Interviewer: What is the target, and where does the binder sit?

Designer: The target is a DUF3124 domain-containing protein from Betaproteobacteria. The site is a patch of strands and neighbouring loops, met by a helical minibinder of 72 residues. All structures and binding outcomes here are computed, not measured.

Interviewer: The target sequence is: MASDTHPVTHMARMLRRIASLALCMGTWVAMAQEMPQRFAGQSLYLPIYSHLYHGDVNPRTGKPSETLVSTHVSIRNTDPAAGLKIVSARYYNTDGKLLREFLPKPQAIPPLGTYELYVPRSDSSGGSGANFIIDWIADKPINPPLVEALHADIREARTLLFVTTARPIQTR

The starting binder is: SEEAEELAQQESQTRHRLRILERYLRKLRRMLRQAEGDGDEEDAAETRADIREAQAMYNSAARTLEEILAAQ

The predicted pose of the binder on its target:
């Protein structure tokens, strides 16, 4: 004997499917509305590790293991048509103290070009909370540069690699 | 309104560009003093050209800011 299915159960199932579709469509619309902005200049904050902590805490010292890394900074002009100029790349330590200006002269980057900076593994002055502040300008609004720091410790027995990415900030 | 938000965003971006250009001009003027003190005329000439360009960019951005403020 076949029992009748409850109309309420079918309605609830249909309403869940409709709600799921509406949620998915809302997510897509929000993503489509976030267009990349163009800028004629920014100050960019780039996290830097001259070393990092890892592993278990050593019971004798109360501190974890520490590994020094080198840093390969790339400043990538993502605009296919217009150049930009990097006017400053200031390196700050973990305490927010300026250590050094890495850019001895302003540097033009052509469309789709890249300018690079390097902090050697032996330079531990920045600490685990160091950063670059990178100032750039252009003649008119362009696609903003993509700025990354590739951190590395490459040894025969192991390789450590990781990337940090810059974000724009206000420097008031 | 959408227009007011766009003008406020343009104002903020233009003010930030002016701050970057001010810092850049200060750096360039220090570099020029160094090059002149060293007797490096090639570097001094390049730095003077950079100052002229950056000053023109600053003046243009300052005019843009005036126009944005007048539209508000």
């Amino acid at each position: 004997m076949a029992s009748d299915t409850h109309p309420v159960t079918h309605m609830a199932r249909m309403l869940r499917r409709i709600a799921s579709l509406a949620l998915c469509m809302g997510t897509w619309v929000a993503m489509a509305q976030e267009m990349p902005q163009r800028f004629a200049g920014q100050s960019l904050y780039l996290p830097i590790y001259s070393h990092l902590y890892h592993g278990d805490v050593n019971p004798r010292t109360g501190k974890p293991s520490e590994t020094l890394v080198s840093t390969h900074v790339s400043i990538r002009n993502t605009d296919p048509a217009a150049g930009l100029k990097i006017v400053s790349a200031r390196y700050y330590n973990t305490d927010g103290k300026l250590l050094r200006e890495f850019l001895p002269k302003p540097q033009a980057i052509p469309p789709l070009g890249t300018y690079e900076l390097y902090v050697p593994r032996s330079d531990s002055s920045g600490g685990s909370g160091a950063n670059f502040i990178i100032d750039w300008i252009a003649d008119k609004p362009i696609n903003p540069p993509l700025v990354e720091a590739l951190h590395a410790d490459i040894r025969e027995a192991r390789t450590l690699l990781f990337v940090t990415t810059a974000r724009p900030i206000q420097t008031r | 309104s959408e227009e007011a938000e766009e003008l406020a965003q343009q104002e903020s971006q233009t003010r930030h560009r002016l701050r970057i250009l001010e810092r850049y001009l200060r750096k360039l003027r220090r570099m020029l003093r160094q090059a002149e003190g060293d007797g490096d005329e090639e570097d001094a000439a390049e730095t003077r050209a950079d100052i002229r360009e950056a000053q023109a960019m600053y003046n243009s951005a300052a005019r843009t800011l005036e126009e944005i403020l007048a539209a508000q």

Does I20G impair binding to the target?

Designer: Yes, predicted binding is severely impaired. Ile20, on the binder's first helix, rests against the target's Gly41, Gln42, Asp135 and Ile137. With glycine, no reliable bound arrangement emerges. Removing the side chain probably leaves a gap, and glycine may also loosen the helix.

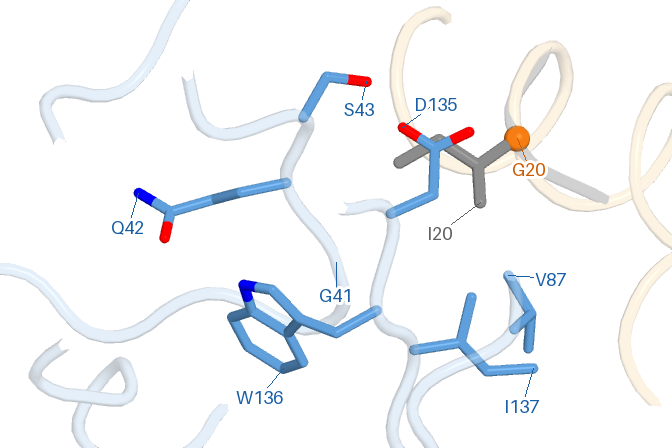
I20G is laid onto the baseline pose near target Gly41, Gln42, Asp135 and Ile137, with the old side chain gray, the new residue orange and the target blue. Dashes in these pictures mark polar contacts in a single prediction; some don't hold up in repeat predictions, and the text doesn't count them.

Interviewer: Is I20T+K27H bad news for binding?

Designer: Yes, very bad news in the prediction, and the mutant cannot be placed with confidence. In the baseline, Lys27 on the first helix hydrogen-bonds to the target backbone at Val87 and Leu103 and forms a salt bridge with Glu101. Histidine is shorter and mostly uncharged, while threonine is smaller and more polar than isoleucine. Either substitution could be responsible.

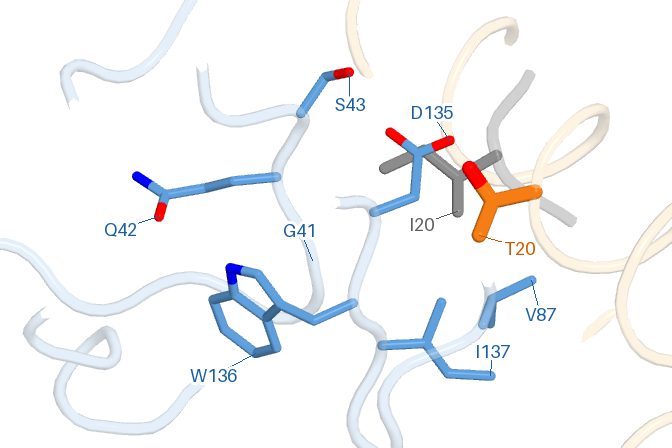
I20T is shown among target Gly41, Gln42, Asp135 and Ile137.

Interviewer: Would M31Q+E46I be a stronger or a weaker candidate?

Designer: Weaker, the prediction suggests. Binder Met31 lies against target Lys105, and Glu46, on the second helix, pairs with that lysine's charge. Gln31 instead hydrogen-bonds to the backbone of target Pro104, while Ile46 makes no lasting contact. Binder Arg23 also loses its hydrogen bonds to target Ser43 and Thr171. The new bond apparently cannot offset these losses.

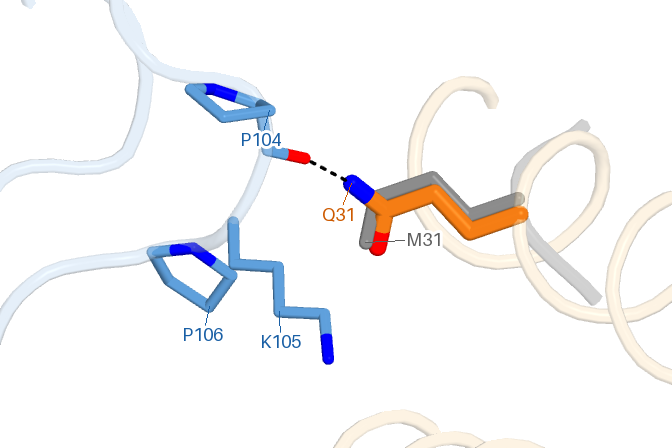
M31Q is shown beside target Pro104, Lys105 and Pro106.

Interviewer: I need a binder at least as good as the baseline. Does R19Q+I20T clear that bar?

Designer: No, it is predicted to fall far short. Arg19, on the first helix, hydrogen-bonds to target Gln170 and leans on Arg172, whereas the mutant has no dependable pose. I20T has now appeared in two poor pairs, which casts suspicion on it without isolating its effect.

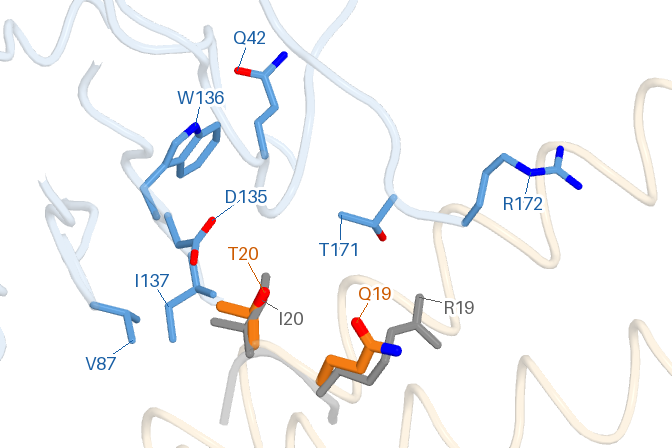
R19Q+I20T is shown with target Gln42, Asp135, Ile137, Thr171 and Arg172.

Interviewer: Does I20F+R23L impair binding?

Designer: Yes, modelled binding is greatly impaired, with no convincing complex. Binder Arg23 forms a salt bridge with target Asp135 alongside its hydrogen bonds, despite lying near the target's positive Arg90. Leucine can supply none of that polar chemistry, and phenylalanine may be too bulky at position 20. Their effects cannot be separated here.

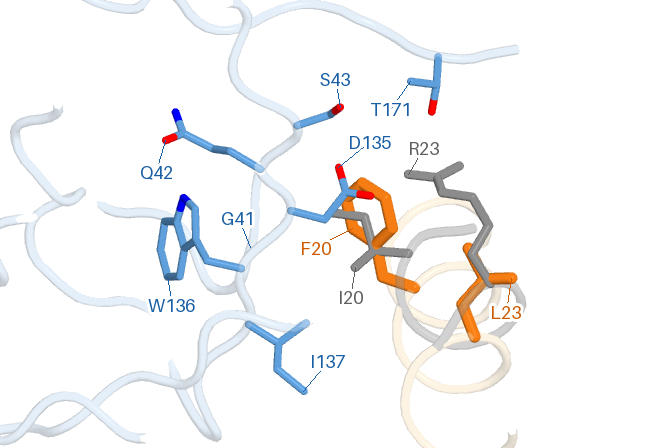
I20F+R23L is shown with target Gly41, Ser43, Asp135, Ile137 and Thr171.

Interviewer: Is Y24W bad news for the binder?

Designer: Yes, it is predicted to bind less well. Tyr24, on the first helix, covers target Val87, Pro106 and Ile137. Tryptophan keeps these contacts and reaches Lys85, and binder Arg17 now touches target Ile137. However, binder Arg23 loses its bonds to Ser43 and Thr171, and binder Asp43 its salt bridge to target Lys105. The larger ring may shift the binder enough to disturb those polar contacts.

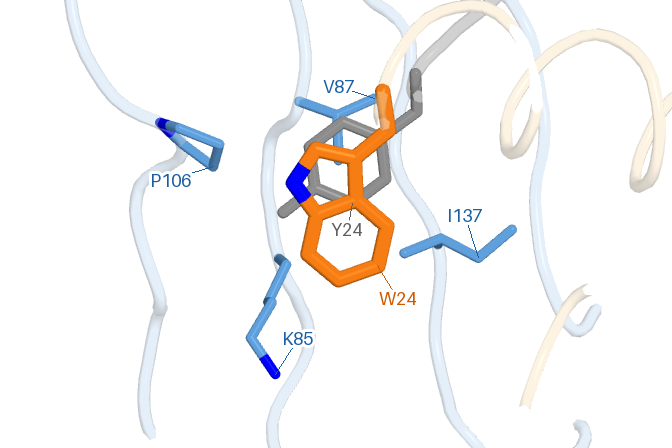
Y24W is shown against target Lys85, Val87, Pro106 and Ile137.

Interviewer: Would I20Y make a stronger or a weaker candidate?

Designer: Far weaker, by the prediction. The isoleucine's packing against the target strands gives way to an uncertain placement. Since glycine also fares badly, I infer a closely fitted space that suits a medium-sized, branched hydrophobic side chain.

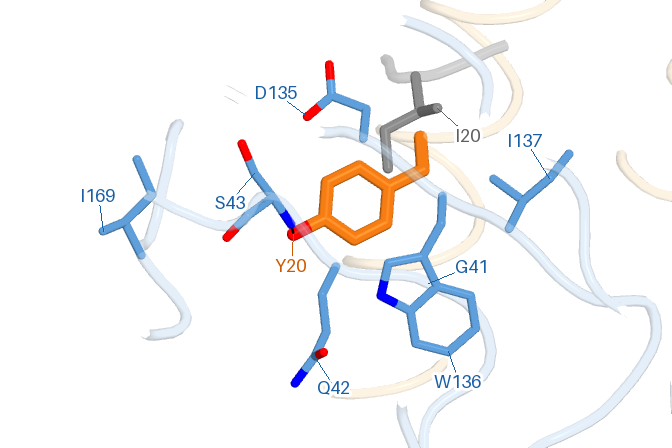
I20Y is shown among target Gly41, Gln42, Asp135 and Ile137.

Interviewer: Does R23S+Y24D at least match the baseline?

Designer: No, its computed binding falls well below, and no trustworthy pose remains. Serine lacks the reach and charge that binder Arg23 offers target Asp135. Aspartate replaces the Tyr24 ring with a charge facing a hydrophobic patch. Both are plausible costs.

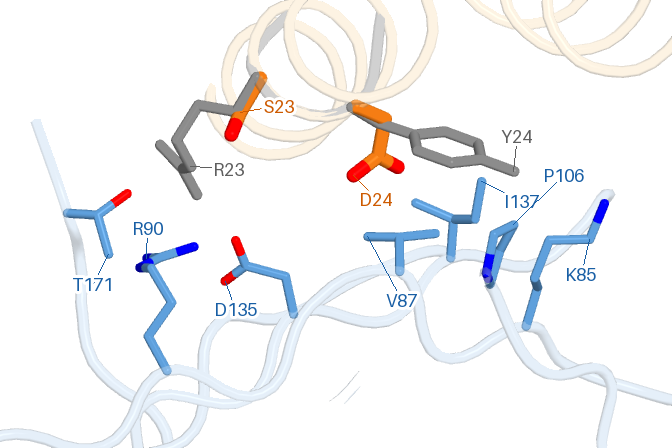
R23S+Y24D is laid onto the baseline pose near target Val87, Pro106, Asp135, Ile137 and Thr171.

Interviewer: Does I20K+E53D impair binding?

Designer: Yes, a large loss is predicted, and the binder's position becomes uncertain. Glu53, on the second helix, forms a salt bridge with target Lys85 near the like-charged Asp139, and the shorter aspartate might not reach its partner. Lysine at position 20 could in principle pair with target Asp135, but confining its charge where isoleucine fits may be costly.

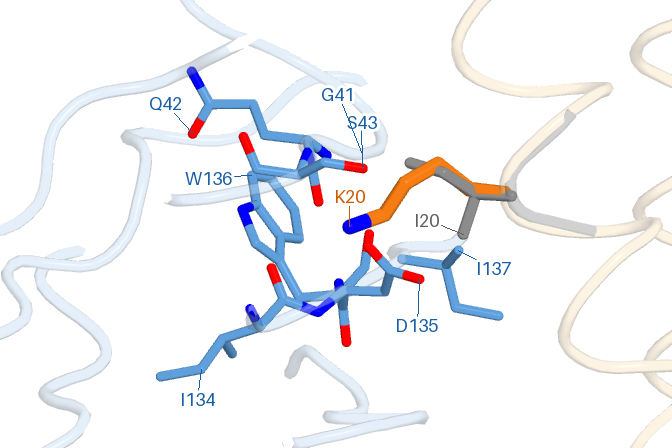
I20K is laid onto the baseline pose near target Gly41, Gln42, Asp135 and Ile137.

Interviewer: Is R63K bad news?

Designer: Neither good nor bad: predicted binding is about the same. Neither side chain at this second-helix position holds a contact with the target. Hydrogen bonds from binder Arg19 to target Gln170 and from Arg23 to target Thr171 disappear without evident cost. The starting design remains the baseline.

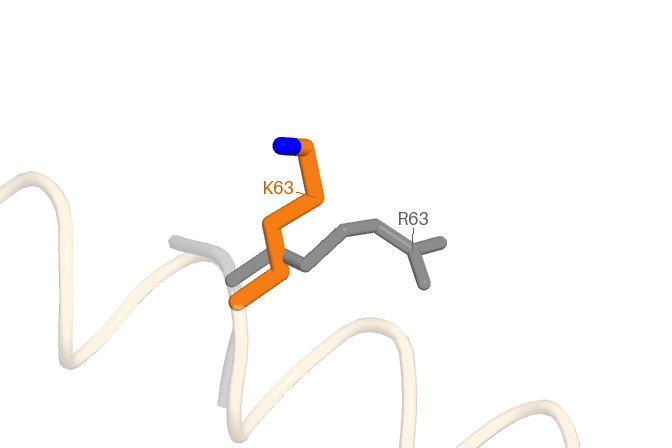
R63K is shown with no target residue close enough to draw.

Interviewer: Would R17Y+K27R be a stronger or a weaker candidate?

Designer: Stronger, according to the prediction, and it becomes the baseline. On the first helix, Arg17 touches target Ala40 and hydrogen-bonds to the backbones of Ala40 and Ala138. Tyr17 keeps the Ala138 bond and lies across Ala40, Gly41 and Ile137. Arg27 retains the lysine's interactions, adds a backbone bond to target Pro104 and rests against Glu101. Binder Met57 also gains contact with target Asp139. Aromatic packing and arginine's extra hydrogen-bond donors could both help, so neither substitution gets sole credit.

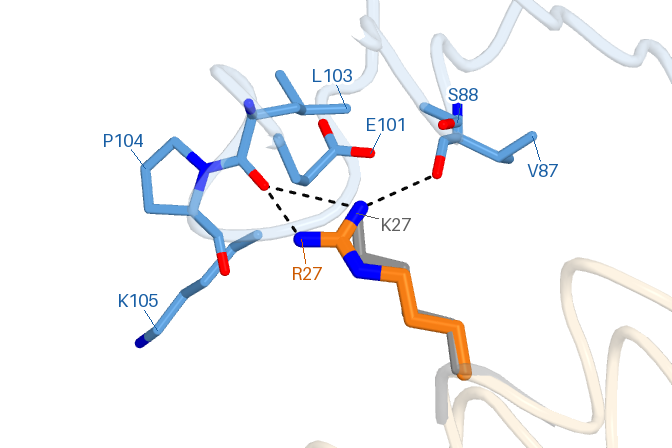
K27R is shown with target Val87, Glu101, Leu103 and Pro104.

Interviewer: With that as the bar, does I20F+D50H clear it?

Designer: No, it is expected to fall far short, with no credible bound pose. In this baseline, binder Ile20 meets target Gly41, Gln42 and Asp135, and Asp50 on the second helix forms a salt bridge with target Lys85. Histidine removes that negative charge, and phenylalanine may again crowd the strands.

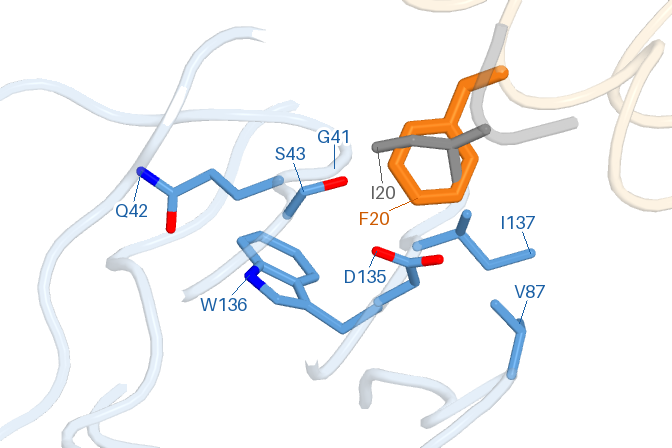
I20F is shown among target Gly41, Gln42, Asp135 and Ile137.

Interviewer: Does H16E impair binding?

Designer: No, it improves predicted binding and is carried forward. His16, on the first helix, contacts target Gln42, Ser43 and Gln170, with hydrogen bonds to Ser43 and Thr171. Glu16 concentrates on the loop, lying against Gln170 and Thr171 and bonding to both the backbone and side chain of Thr171. Binder Ser12 gains a bond to Gln170. A carboxylate is a good hydrogen-bond acceptor, which may explain the gain even though binder Asp43 and Glu46 lose their salt bridges to target Lys105.

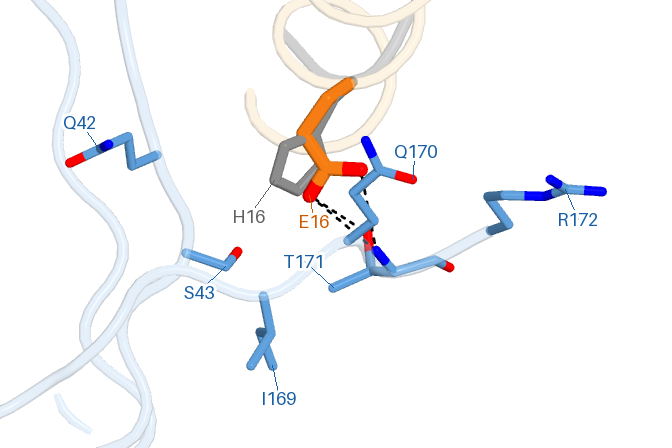
H16E is shown with target Gln42, Ser43, Gln170 and Thr171.

Interviewer: Is R27V bad news for binding?

Designer: Yes, modelled binding weakens, so Arg27 stays. Valine touches target Pro106, but its side chain cannot bond to the backbone at Val87, Leu103 and Pro104, which is probably the main cost. Other contacts rearrange too: binder Arg23 trades its Thr171 bond for contact with target Val87 and Arg90, and binder Glu16 leaves target Gln170 and bonds to Ser43.

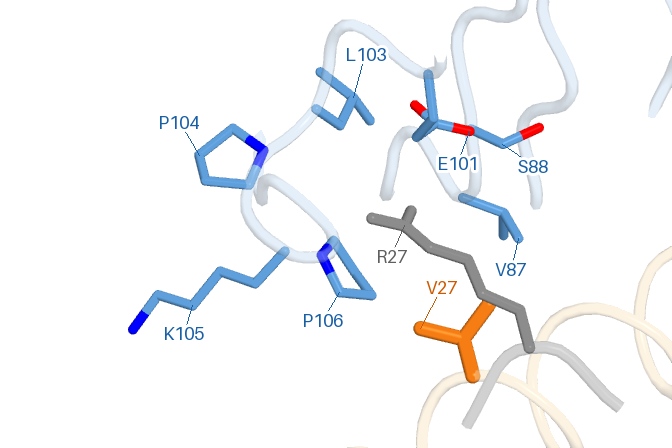
R27V is shown with target Val87, Leu103, Pro104 and Pro106.

Interviewer: Would Q10E be stronger or weaker?

Designer: Neither; it is predicted to be about equivalent, and the baseline stands. Position 10, on the first helix, has no persistent target contact as glutamine or glutamate. Binder Glu46 regains its salt bridge to target Lys105 without apparent benefit.

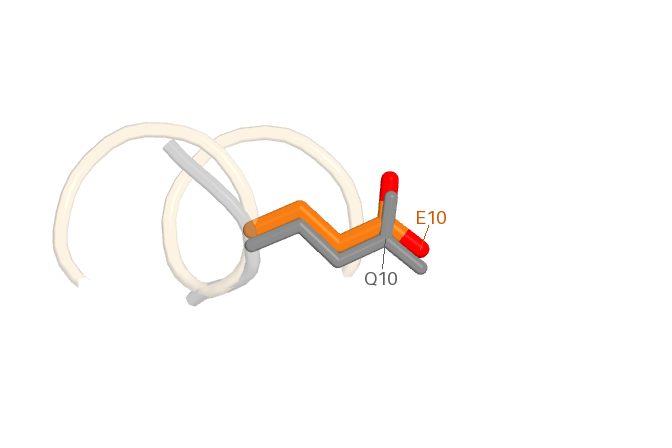
Q10E is shown with no target residue near enough to draw.

Interviewer: Which design is best overall?

Designer: The one carrying H16E+R17Y+K27R. It is predicted to bind far better than the start, with a confidently modelled interface. Its sequence is: SEEAEELAQQESQTREYLRILERYLRRLRRMLRQAEGDGDEEDAAETRADIREAQAMYNSAARTLEEILAAQ

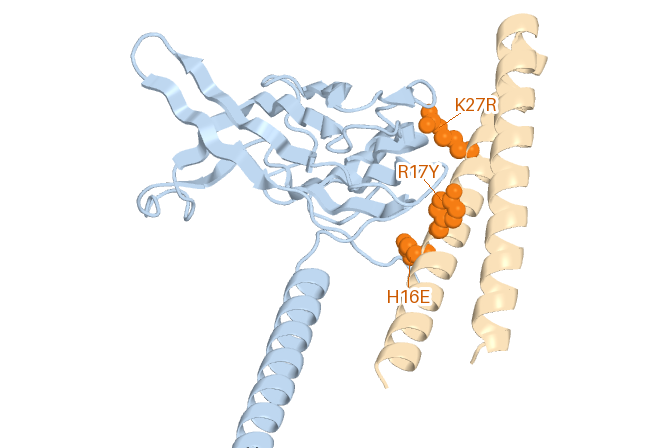
The final complex shows the target in pale blue and the binder in pale orange, with the H16E, R17Y and K27R side chains as orange spheres.

Interviewer: What does this target want from a binder?

Designer: The predictions favor an interface carried mainly by the first helix, with a hydrophobic centre. Binder Ile20 fits against the strands, while Tyr17, Leu21 and Tyr24, joined by Met57 from the second helix, gather around target Ile137.

Around that centre, they favor long polar side chains: an acceptor, Glu16, for target Thr171; a positive Arg23 for target Asp135; and a donor, Arg27, for the target backbone at Val87, Leu103 and Pro104. The case for Tyr17 and Arg23 rests on paired substitutions, so it is less direct. Salt bridges to target Lys105 look dispensable, and conservative changes at binder positions 10 and 63 make little difference.

The predictions argue against enlarging Tyr24 to tryptophan or putting a short hydrophobic residue like valine at position 27. Above all, they favor keeping Ile20, since every mutant with a tiny, polar, charged or aromatic residue there fares far worse.